# A nanobody against inosine-5-monophosphate dehydrogenase

The starting design is a nanobody that lies against helices and adjoining loops of inosine-5-monophosphate dehydrogenase from Methylophilus. All structures and binding effects here are computed, not measured.

Target sequence: MLISQIMTPEVIVASPNDTLRSAARTMLEHDLGILPICENDELIGMLSDRDITIRAVARGLSLDDTRISQLLGTEARYVFDDQTVEEAAHEMKQFQIRRLPVLDRENQLVGIISLADIVMTDETAATEALAGISQPA

Starting nanobody: QVQLVESGGGLVQAGGSLRLSCAASGSLSGLLYMGWYRQAPGKQRELVAAIASNGIKLYADSVKGRFTISRDNAKNTVYLQMNSLKPGDTAVYYCNLMLTTPSRDWEYWGQGTQVTVSS

Folding the sequences together gives this model.
Amino acid sequence: MLISQIMTPEVIVASPNDTLRSAARTMLEHDLGILPICENDELIGMLSDRDITIRAVARGLSLDDTRISQLLGTEARYVFDDQTVEEAAHEMKQFQIRRLPVLDRENQLVGIISLADIVMTDETAATEALAGISQPA
Amino acid sequence: QVQLVESGGGLVQAGGSLRLSCAASGSLSGLLYMGWYRQAPGKQRELVAAIASNGIKLYADSVKGRFTISRDNAKNTVYLQMNSLKPGDTAVYYCNLMLTTPSRDWEYWGQGTQVTVSS
Repeated sequence: MLISQIMTPEVIVASPNDTLRSAARTMLEHDLGILPICENDELIGMLSDRDITIRAVARGLSLDDTRISQLLGTEARYVFDDQTVEEAAHEMKQFQIRRLPVLDRENQLVGIISLADIVMTDETAATEALAGISQPA
Repeated sequence: QVQLVESGGGLVQAGGSLRLSCAASGSLSGLLYMGWYRQAPGKQRELVAAIASNGIKLYADSVKGRFTISRDNAKNTVYLQMNSLKPGDTAVYYCNLMLTTPSRDWEYWGQGTQVTVSS
């Protein structure tokens, strides 16, 4: 089963030049906890509401003057839409993540695949993904 | 807030059977799965079995054919029937569930119940 068959295909994204306030507003308006960040049609990172809280609010940064690029890490993890659901589950287990951006082979962001998508669809992949849940901190 | 209460653990001879129960209280809106993990001394916690909200049943390879998970939706209770028990099944068994929304997952765990399989 391919990732493209079960992923959420319409993805709301932000630009690295957007302010943190704009990002938080987008999260509020769309009930999102995470946003893919794209520049020149390429995925360059992911921003979470936790990132805003810990990396900006806790440091006293202005939400109106701070840009998303100032909070991004060095590398985003992703999968391709022509990979298998089992490959996505393996990434989730190995890296302890529950949501992955999905690219096509032209490196365009085409969706998000989640643990919930896998658990509801594929027994083998779900078993792999759930095997990674709740490791002691 | 969700609370999970396990029961049914104990001491059993190899080849024997046990049935674990886990009752969930509280709101289960957004339930993704209910299931069981286990942890033997010195080892990491590992998946045993889960049942998804749509009824799909999941089993670790080490227990396939021997364990059966089931759910009573009216009681919000999940059961694990464990047959053909082996000494390697000795562990603390934890009930677990996950609630999910588009943006977040929430996981809940029971206190654990000891299962000991004598050789």

Numbering is sequential along each chain, not by an antibody scheme. The binder's CDR1, CDR2 and framework cover a largely hydrophobic target surface that includes Val119, Met120, Leu130 and Ile133. CDR3 forms salt bridges with target Asp49, Arg98 and Arg99. Each variant mutates the incumbent, the best design so far, and is compared with it.

## Variant 1

What happens to binding when the binder carries p.Ala52Val?

Prediction: Binding probably improves. In CDR2, Ala52 only grazes target Val119 and Met120, whereas valine rests against Val119. The larger side chain plausibly fills a hydrophobic gap, although binder Leu47 loses touch with target Thr127. The mutation is kept.

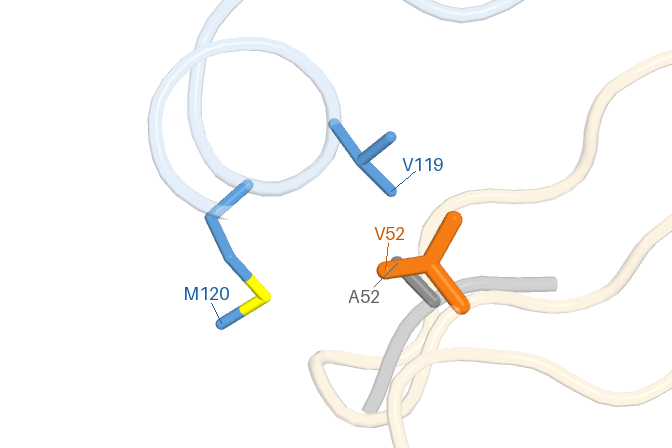
Binder p.Ala52Val beside target Val119 and Met120, with the old side chain gray, the new one orange and target residues blue. Only one of the repeated predictions is pictured each time, with dashes for its possible hydrogen bonds; the description keeps to bonds found in a majority of the models.

## Variant 2

Would you expect p.Thr100Ser/p.Ser103Gly to destabilise the complex?

Prediction: No, it is likely stabilised. In CDR3, position 100 stays marginal to target Arg99 and Ala116. Position 103 trades contact with target Leu32 for a main-chain hydrogen bond with target Gly33, which binder Arg104 now also touches. Glycine may let the loop settle closer, but neither mutation is tested alone. Both are kept.

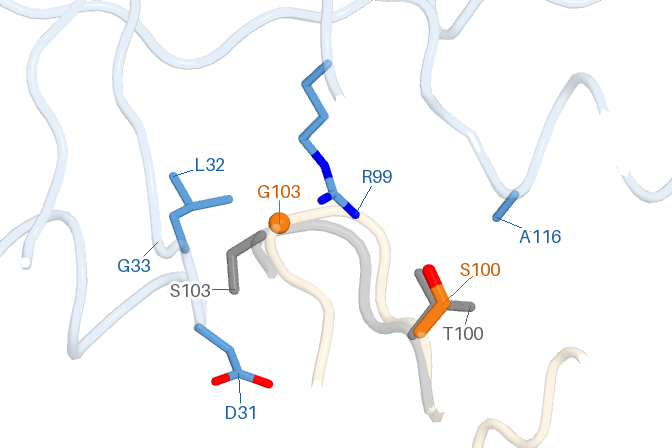
Binder p.Thr100Ser/p.Ser103Gly near target Leu32, Gly33, Arg99 and Ala116, with the old binder superimposed on the new pose.

## Variant 3

Is p.Tyr33Val/p.Ser100Gln better, worse or the same as the incumbent for binding?

Prediction: Much worse. CDR1's Tyr33 lies against target Leu130 and Ile133, while valine scarcely reaches Val119 and Leu130. Gln100 meets target Ala116, but binder Thr101 and Pro102 lose their backbone hydrogen bonds to target Arg99. Lost ring contact, a displaced CDR3 or both could be responsible. The incumbent stays.

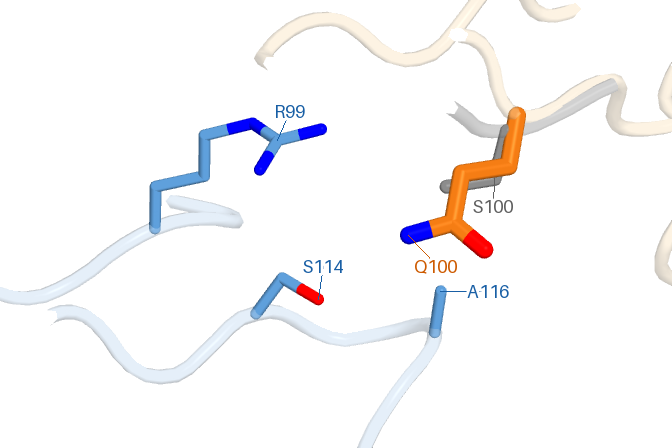
Binder p.Ser100Gln beside target Arg99, Ser114 and Ala116.

## Variant 4

Is p.Glu107Trp a gain, a loss or neutral for binding?

Prediction: A loss. CDR3's Glu107 gives up its salt bridge with target Arg98, and tryptophan leans on Arg98 and Ile133. Binder Asp105 pairs with Arg98 instead, while binder Tyr33 loses contact with target Ile133. The bulky ring may crowd this corner, and it is dropped.

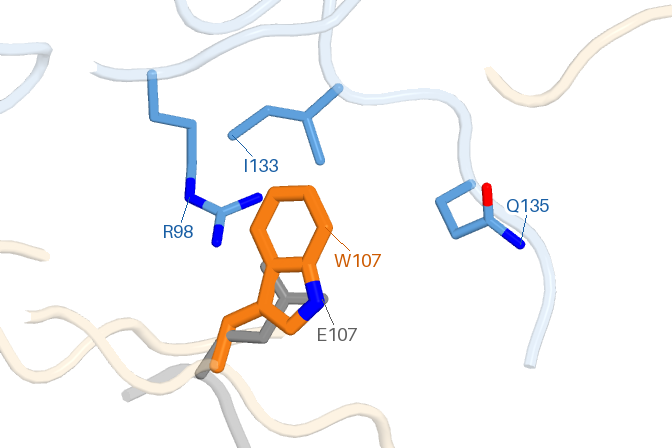
Binder p.Glu107Trp near target Arg98, Ile133 and Gln135.

## Variant 5

Suppose someone swaps in p.Ser29Asp. Would that be an upgrade for binding?

Prediction: No, more of a wash. Neither side chain at this CDR1 position makes lasting contact with the target, so the new charge has no evident partner. Binder Arg45 gains contact with target Gln135 and binder Tyr33 loses target Ile133, with little net effect. Ser29 remains.

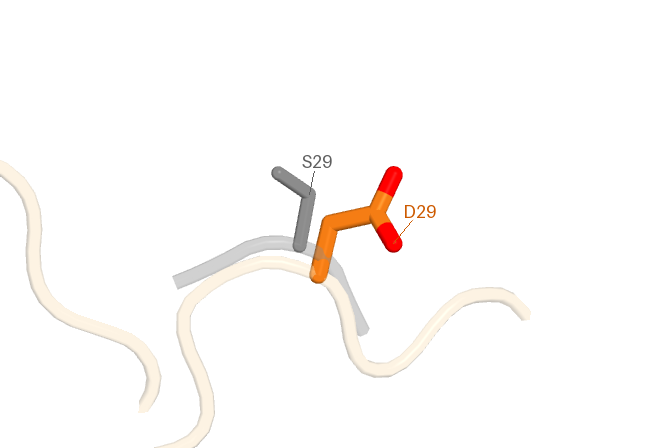
Binder p.Ser29Asp, with no target residue near enough to draw.

## Variant 6

Does p.Ile56Thr make this nanobody a weaker binder?

Prediction: No, binding is essentially unchanged. Isoleucine and threonine both touch target Glu123 from CDR2. Beside this charged residue, the larger hydrophobic side chain seems to offer no advantage. Ile56 remains.

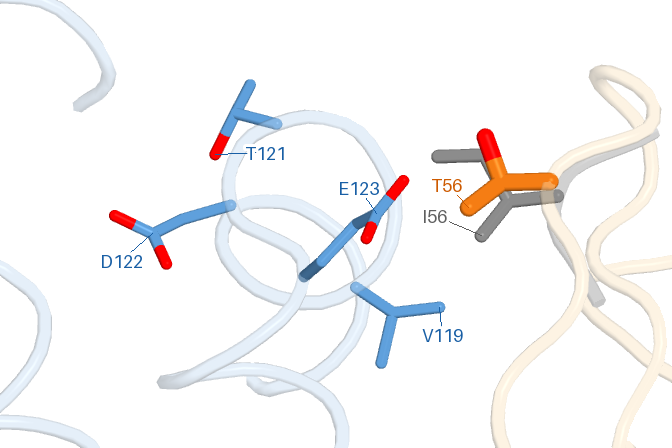
Binder p.Ile56Thr near target Val119, Thr121, Asp122 and Glu123.

## Variant 7

How does binding respond to p.Tyr33Gln?

Prediction: It probably deteriorates. Glutamine keeps tyrosine's contact with target Leu130 but misses Ile133. A flexible, polar side chain presumably covers this hydrophobic patch less well than an aromatic ring. Tyr33 stays.

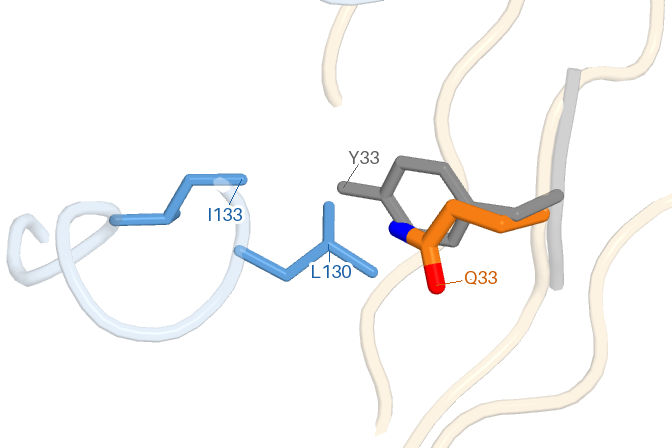
Binder p.Tyr33Gln beside target Leu130 and Ile133.

## Variant 8

Would you expect p.Arg104Ser to destabilise the complex?

Prediction: Yes, it is likely destabilised. CDR3's Arg104 runs along target Leu32 and Gly33 and forms a salt bridge with Asp49. Serine only brushes target Gly33, Asp49 and Arg99, suggesting that length and positive charge matter here. Arg104 stays.

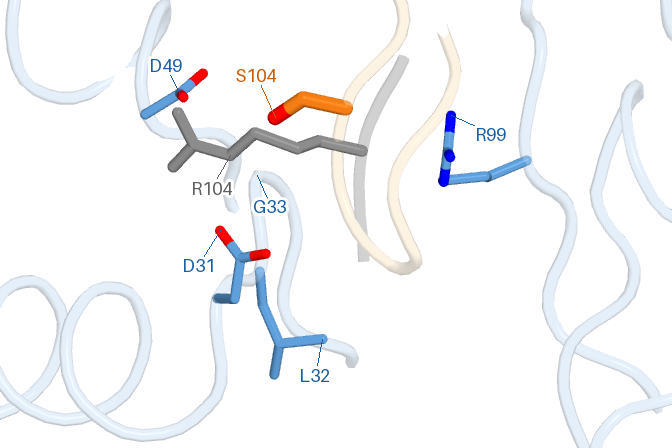
Binder p.Arg104Ser near target Leu32, Gly33, Asp49 and Arg99.

## Variant 9

Is p.Gly103Thr better, worse or the same as the incumbent for binding?

Prediction: Worse. Threonine touches target Asp31 and Leu32 and hydrogen-bonds to the Asp31 backbone, but glycine's main-chain bond with target Gly33 disappears. Like the original serine, it may keep the backbones apart. Gly103 stays.

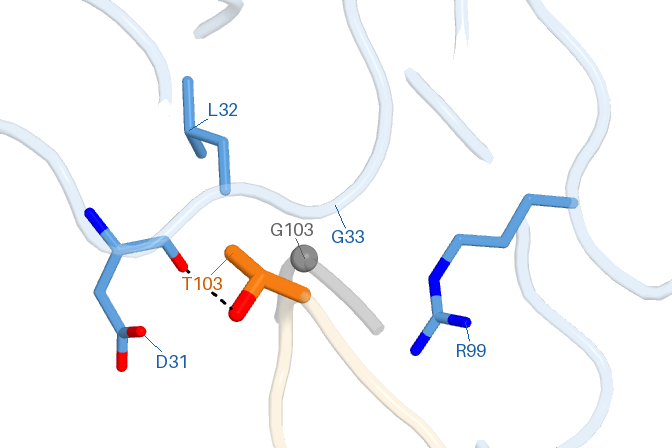
Binder p.Gly103Thr beside target Asp31, Leu32 and Gly33.

## Variant 10

Does p.Asp105Tyr count as a gain, a loss or neutral for binding?

Prediction: A loss. CDR3's salt bridge from Asp105 to target Arg99 is gone. Tyrosine contacts target Arg98, Arg99, Leu115 and Ala116, hydrogen-bonding to Ser114 and the backbone of Leu115 and Ala116. However, binder Thr101 loses its bond to target Arg99, and binder Arg104 loses target Gly33 and Asp49. The ring appears to win contacts by disrupting the loop's polar network. Asp105 stays.

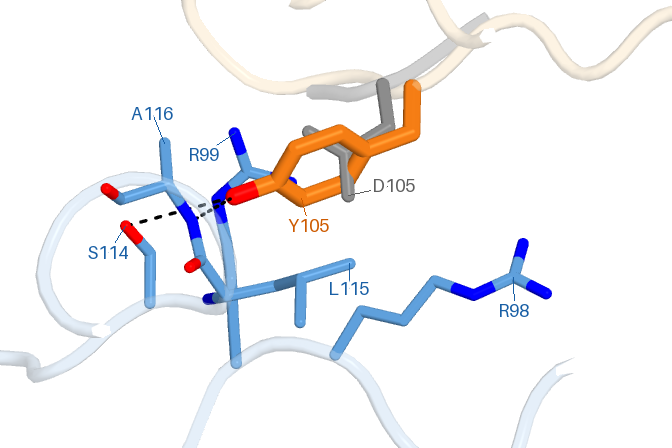
Binder p.Asp105Tyr among target Arg98, Arg99, Ser114, Leu115 and Ala116.

## Variant 11

Would swapping in p.Asn54Gln be an upgrade for binding?

Prediction: No, a downgrade. CDR2's Asn54 rests on target Met120 and hydrogen-bonds to its backbone. Glutamine keeps the contact without the bond, perhaps because its extra methylene misplaces the amide. Asn54 stays.

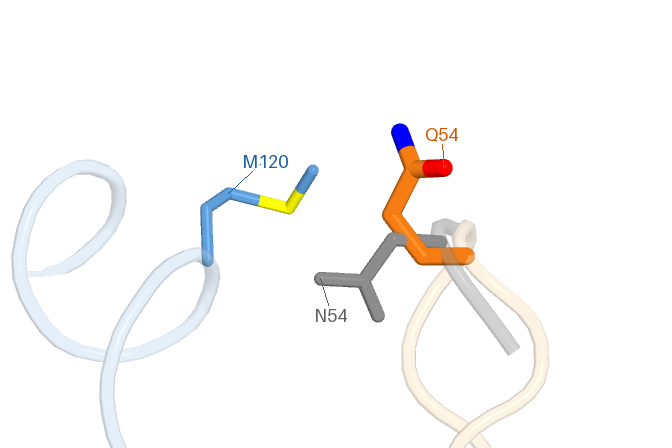
Binder p.Asn54Gln beside target Met120.

## Variant 12

Does p.Val52Ala make this nanobody a weaker binder?

Prediction: Yes, weaker. Reverting to alanine leaves only glancing contact with target Val119 and Met120, and binder Arg104 also slips off target Gly33. This agrees with variant 1, supporting the idea that valine fills space beside Val119. Val52 stays.

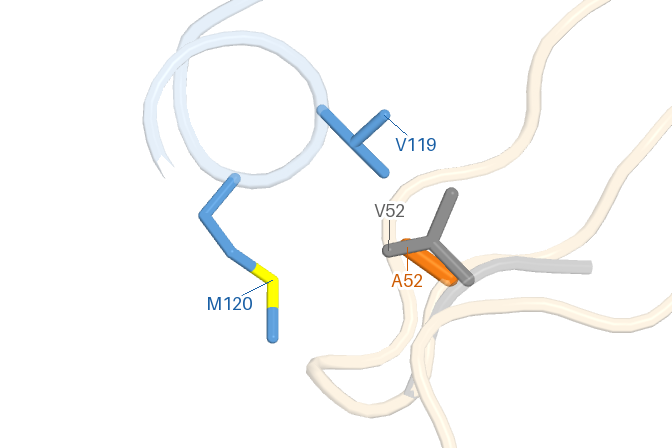
Binder p.Val52Ala beside target Val119 and Met120.

## Variant 13

What happens to binding with p.Leu32Trp?

Prediction: It probably deteriorates. The binder's Leu32, in CDR1, nestles against target Ala116, Val119 and Met120. Tryptophan leaves Met120 and extends to Leu115, Leu130 and Ile133. Binder Leu47, Val52 and Asn54 find new contacts, but framework Tyr37 loses its hydrogen bond to the target Leu130 backbone and its contact with Ile133, and binder Arg45 leaves target Ser134. The oversized ring seems to shift the whole fit. Leucine stays.

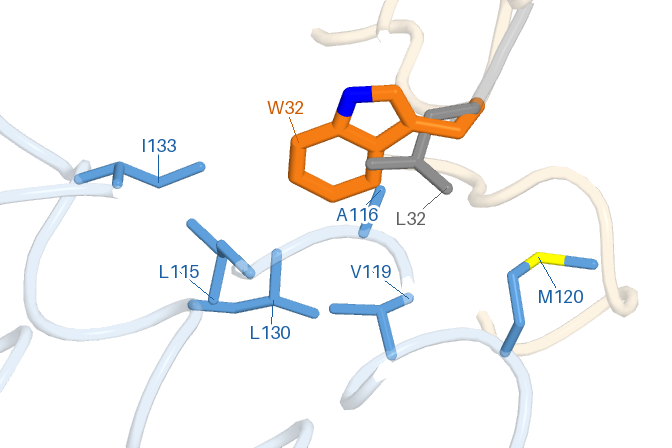
Binder p.Leu32Trp among target Leu115, Ala116, Val119, Met120, Leu130 and Ile133.

## Variant 14

Would you expect p.Glu107Leu to destabilise the complex?

Prediction: No, it is likely stabilised. Leucine gives up glutamate's salt bridge with target Arg98 and settles against Ile133, while binder Asp105 takes over the pairing with Arg98. Tryptophan produced the same handover yet fared worse, so the difference may lie in leucine's more compact shape. The mutation is kept.

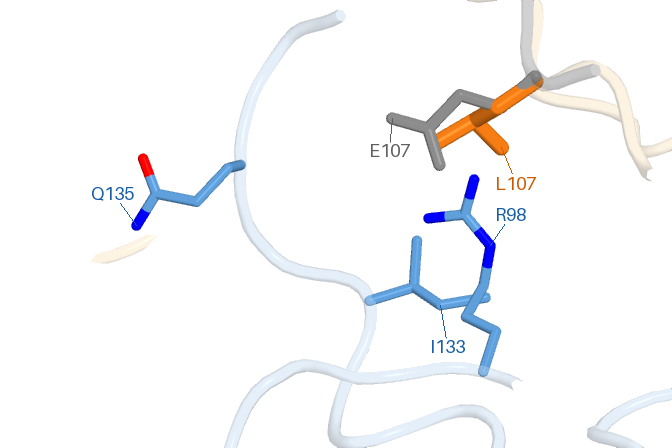
Binder p.Glu107Leu near target Arg98, Ile133 and Gln135.

## Variant 15

Is p.Lys57Arg better, worse or the same as the incumbent for binding?

Prediction: About the same. Both positively charged side chains in CDR2 hardly reach target Glu123. Binder Trp109 gains contact with target Gln135, without evident benefit. Lys57 remains.

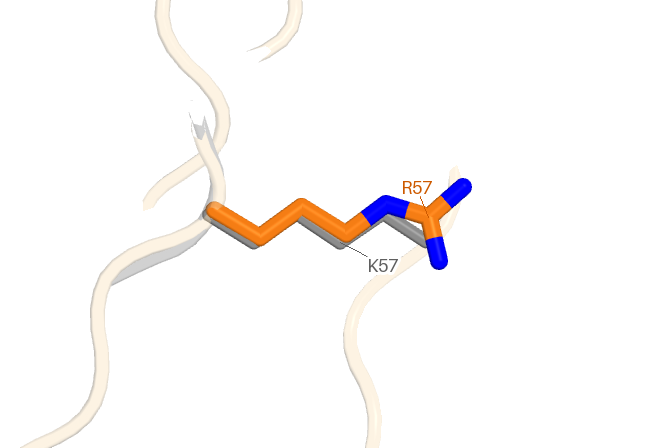
Binder p.Lys57Arg, with no target residue near enough to draw.

## What this target wants from a binder

The best design carries p.Ala52Val/p.Thr100Ser/p.Ser103Gly/p.Glu107Leu. It is predicted to bind far better than the start, with a confidently modelled interface.

Final nanobody: QVQLVESGGGLVQAGGSLRLSCAASGSLSGLLYMGWYRQAPGKQRELVAAIVSNGIKLYADSVKGRFTISRDNAKNTVYLQMNSLKPGDTAVYYCNLMLSTPGRDWLYWGQGTQVTVSS

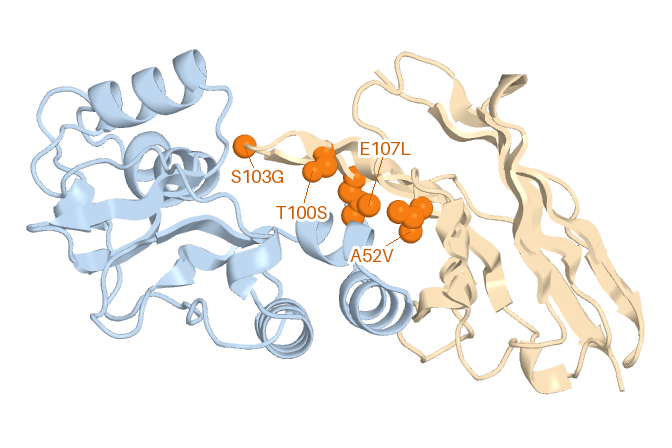
The final complex, with the target pale blue, the binder pale orange and side chains that differ from the start as orange spheres.

Along the target's hydrophobic surface, the predictions favor well-sized nonpolar groups: binder Leu32 and Val52 against target Val119, binder Tyr33 over target Leu130 and Ile133, and binder Leu107 against Ile133. Framework Tyr37 adds a hydrogen bond to the target Leu130 backbone. Binder position 54 prefers asparagine to glutamine, although its hydrogen bond is not evident in the final model.

In CDR3, they favor Gly103 for a close approach to target Gly33, Arg104 for target Asp49, and Asp105 for target Arg98 and Arg99, with the backbone of binder Thr101 and Pro102 bonded to Arg99. The substitutions tried at binder positions 29, 56 and 57 matter little.

The predictions argue against shrinking binder positions 33, 52 or 104, and against large aromatics at 32, 105 or 107. Added contacts tend not to pay when they displace existing hydrogen bonds and salt bridges.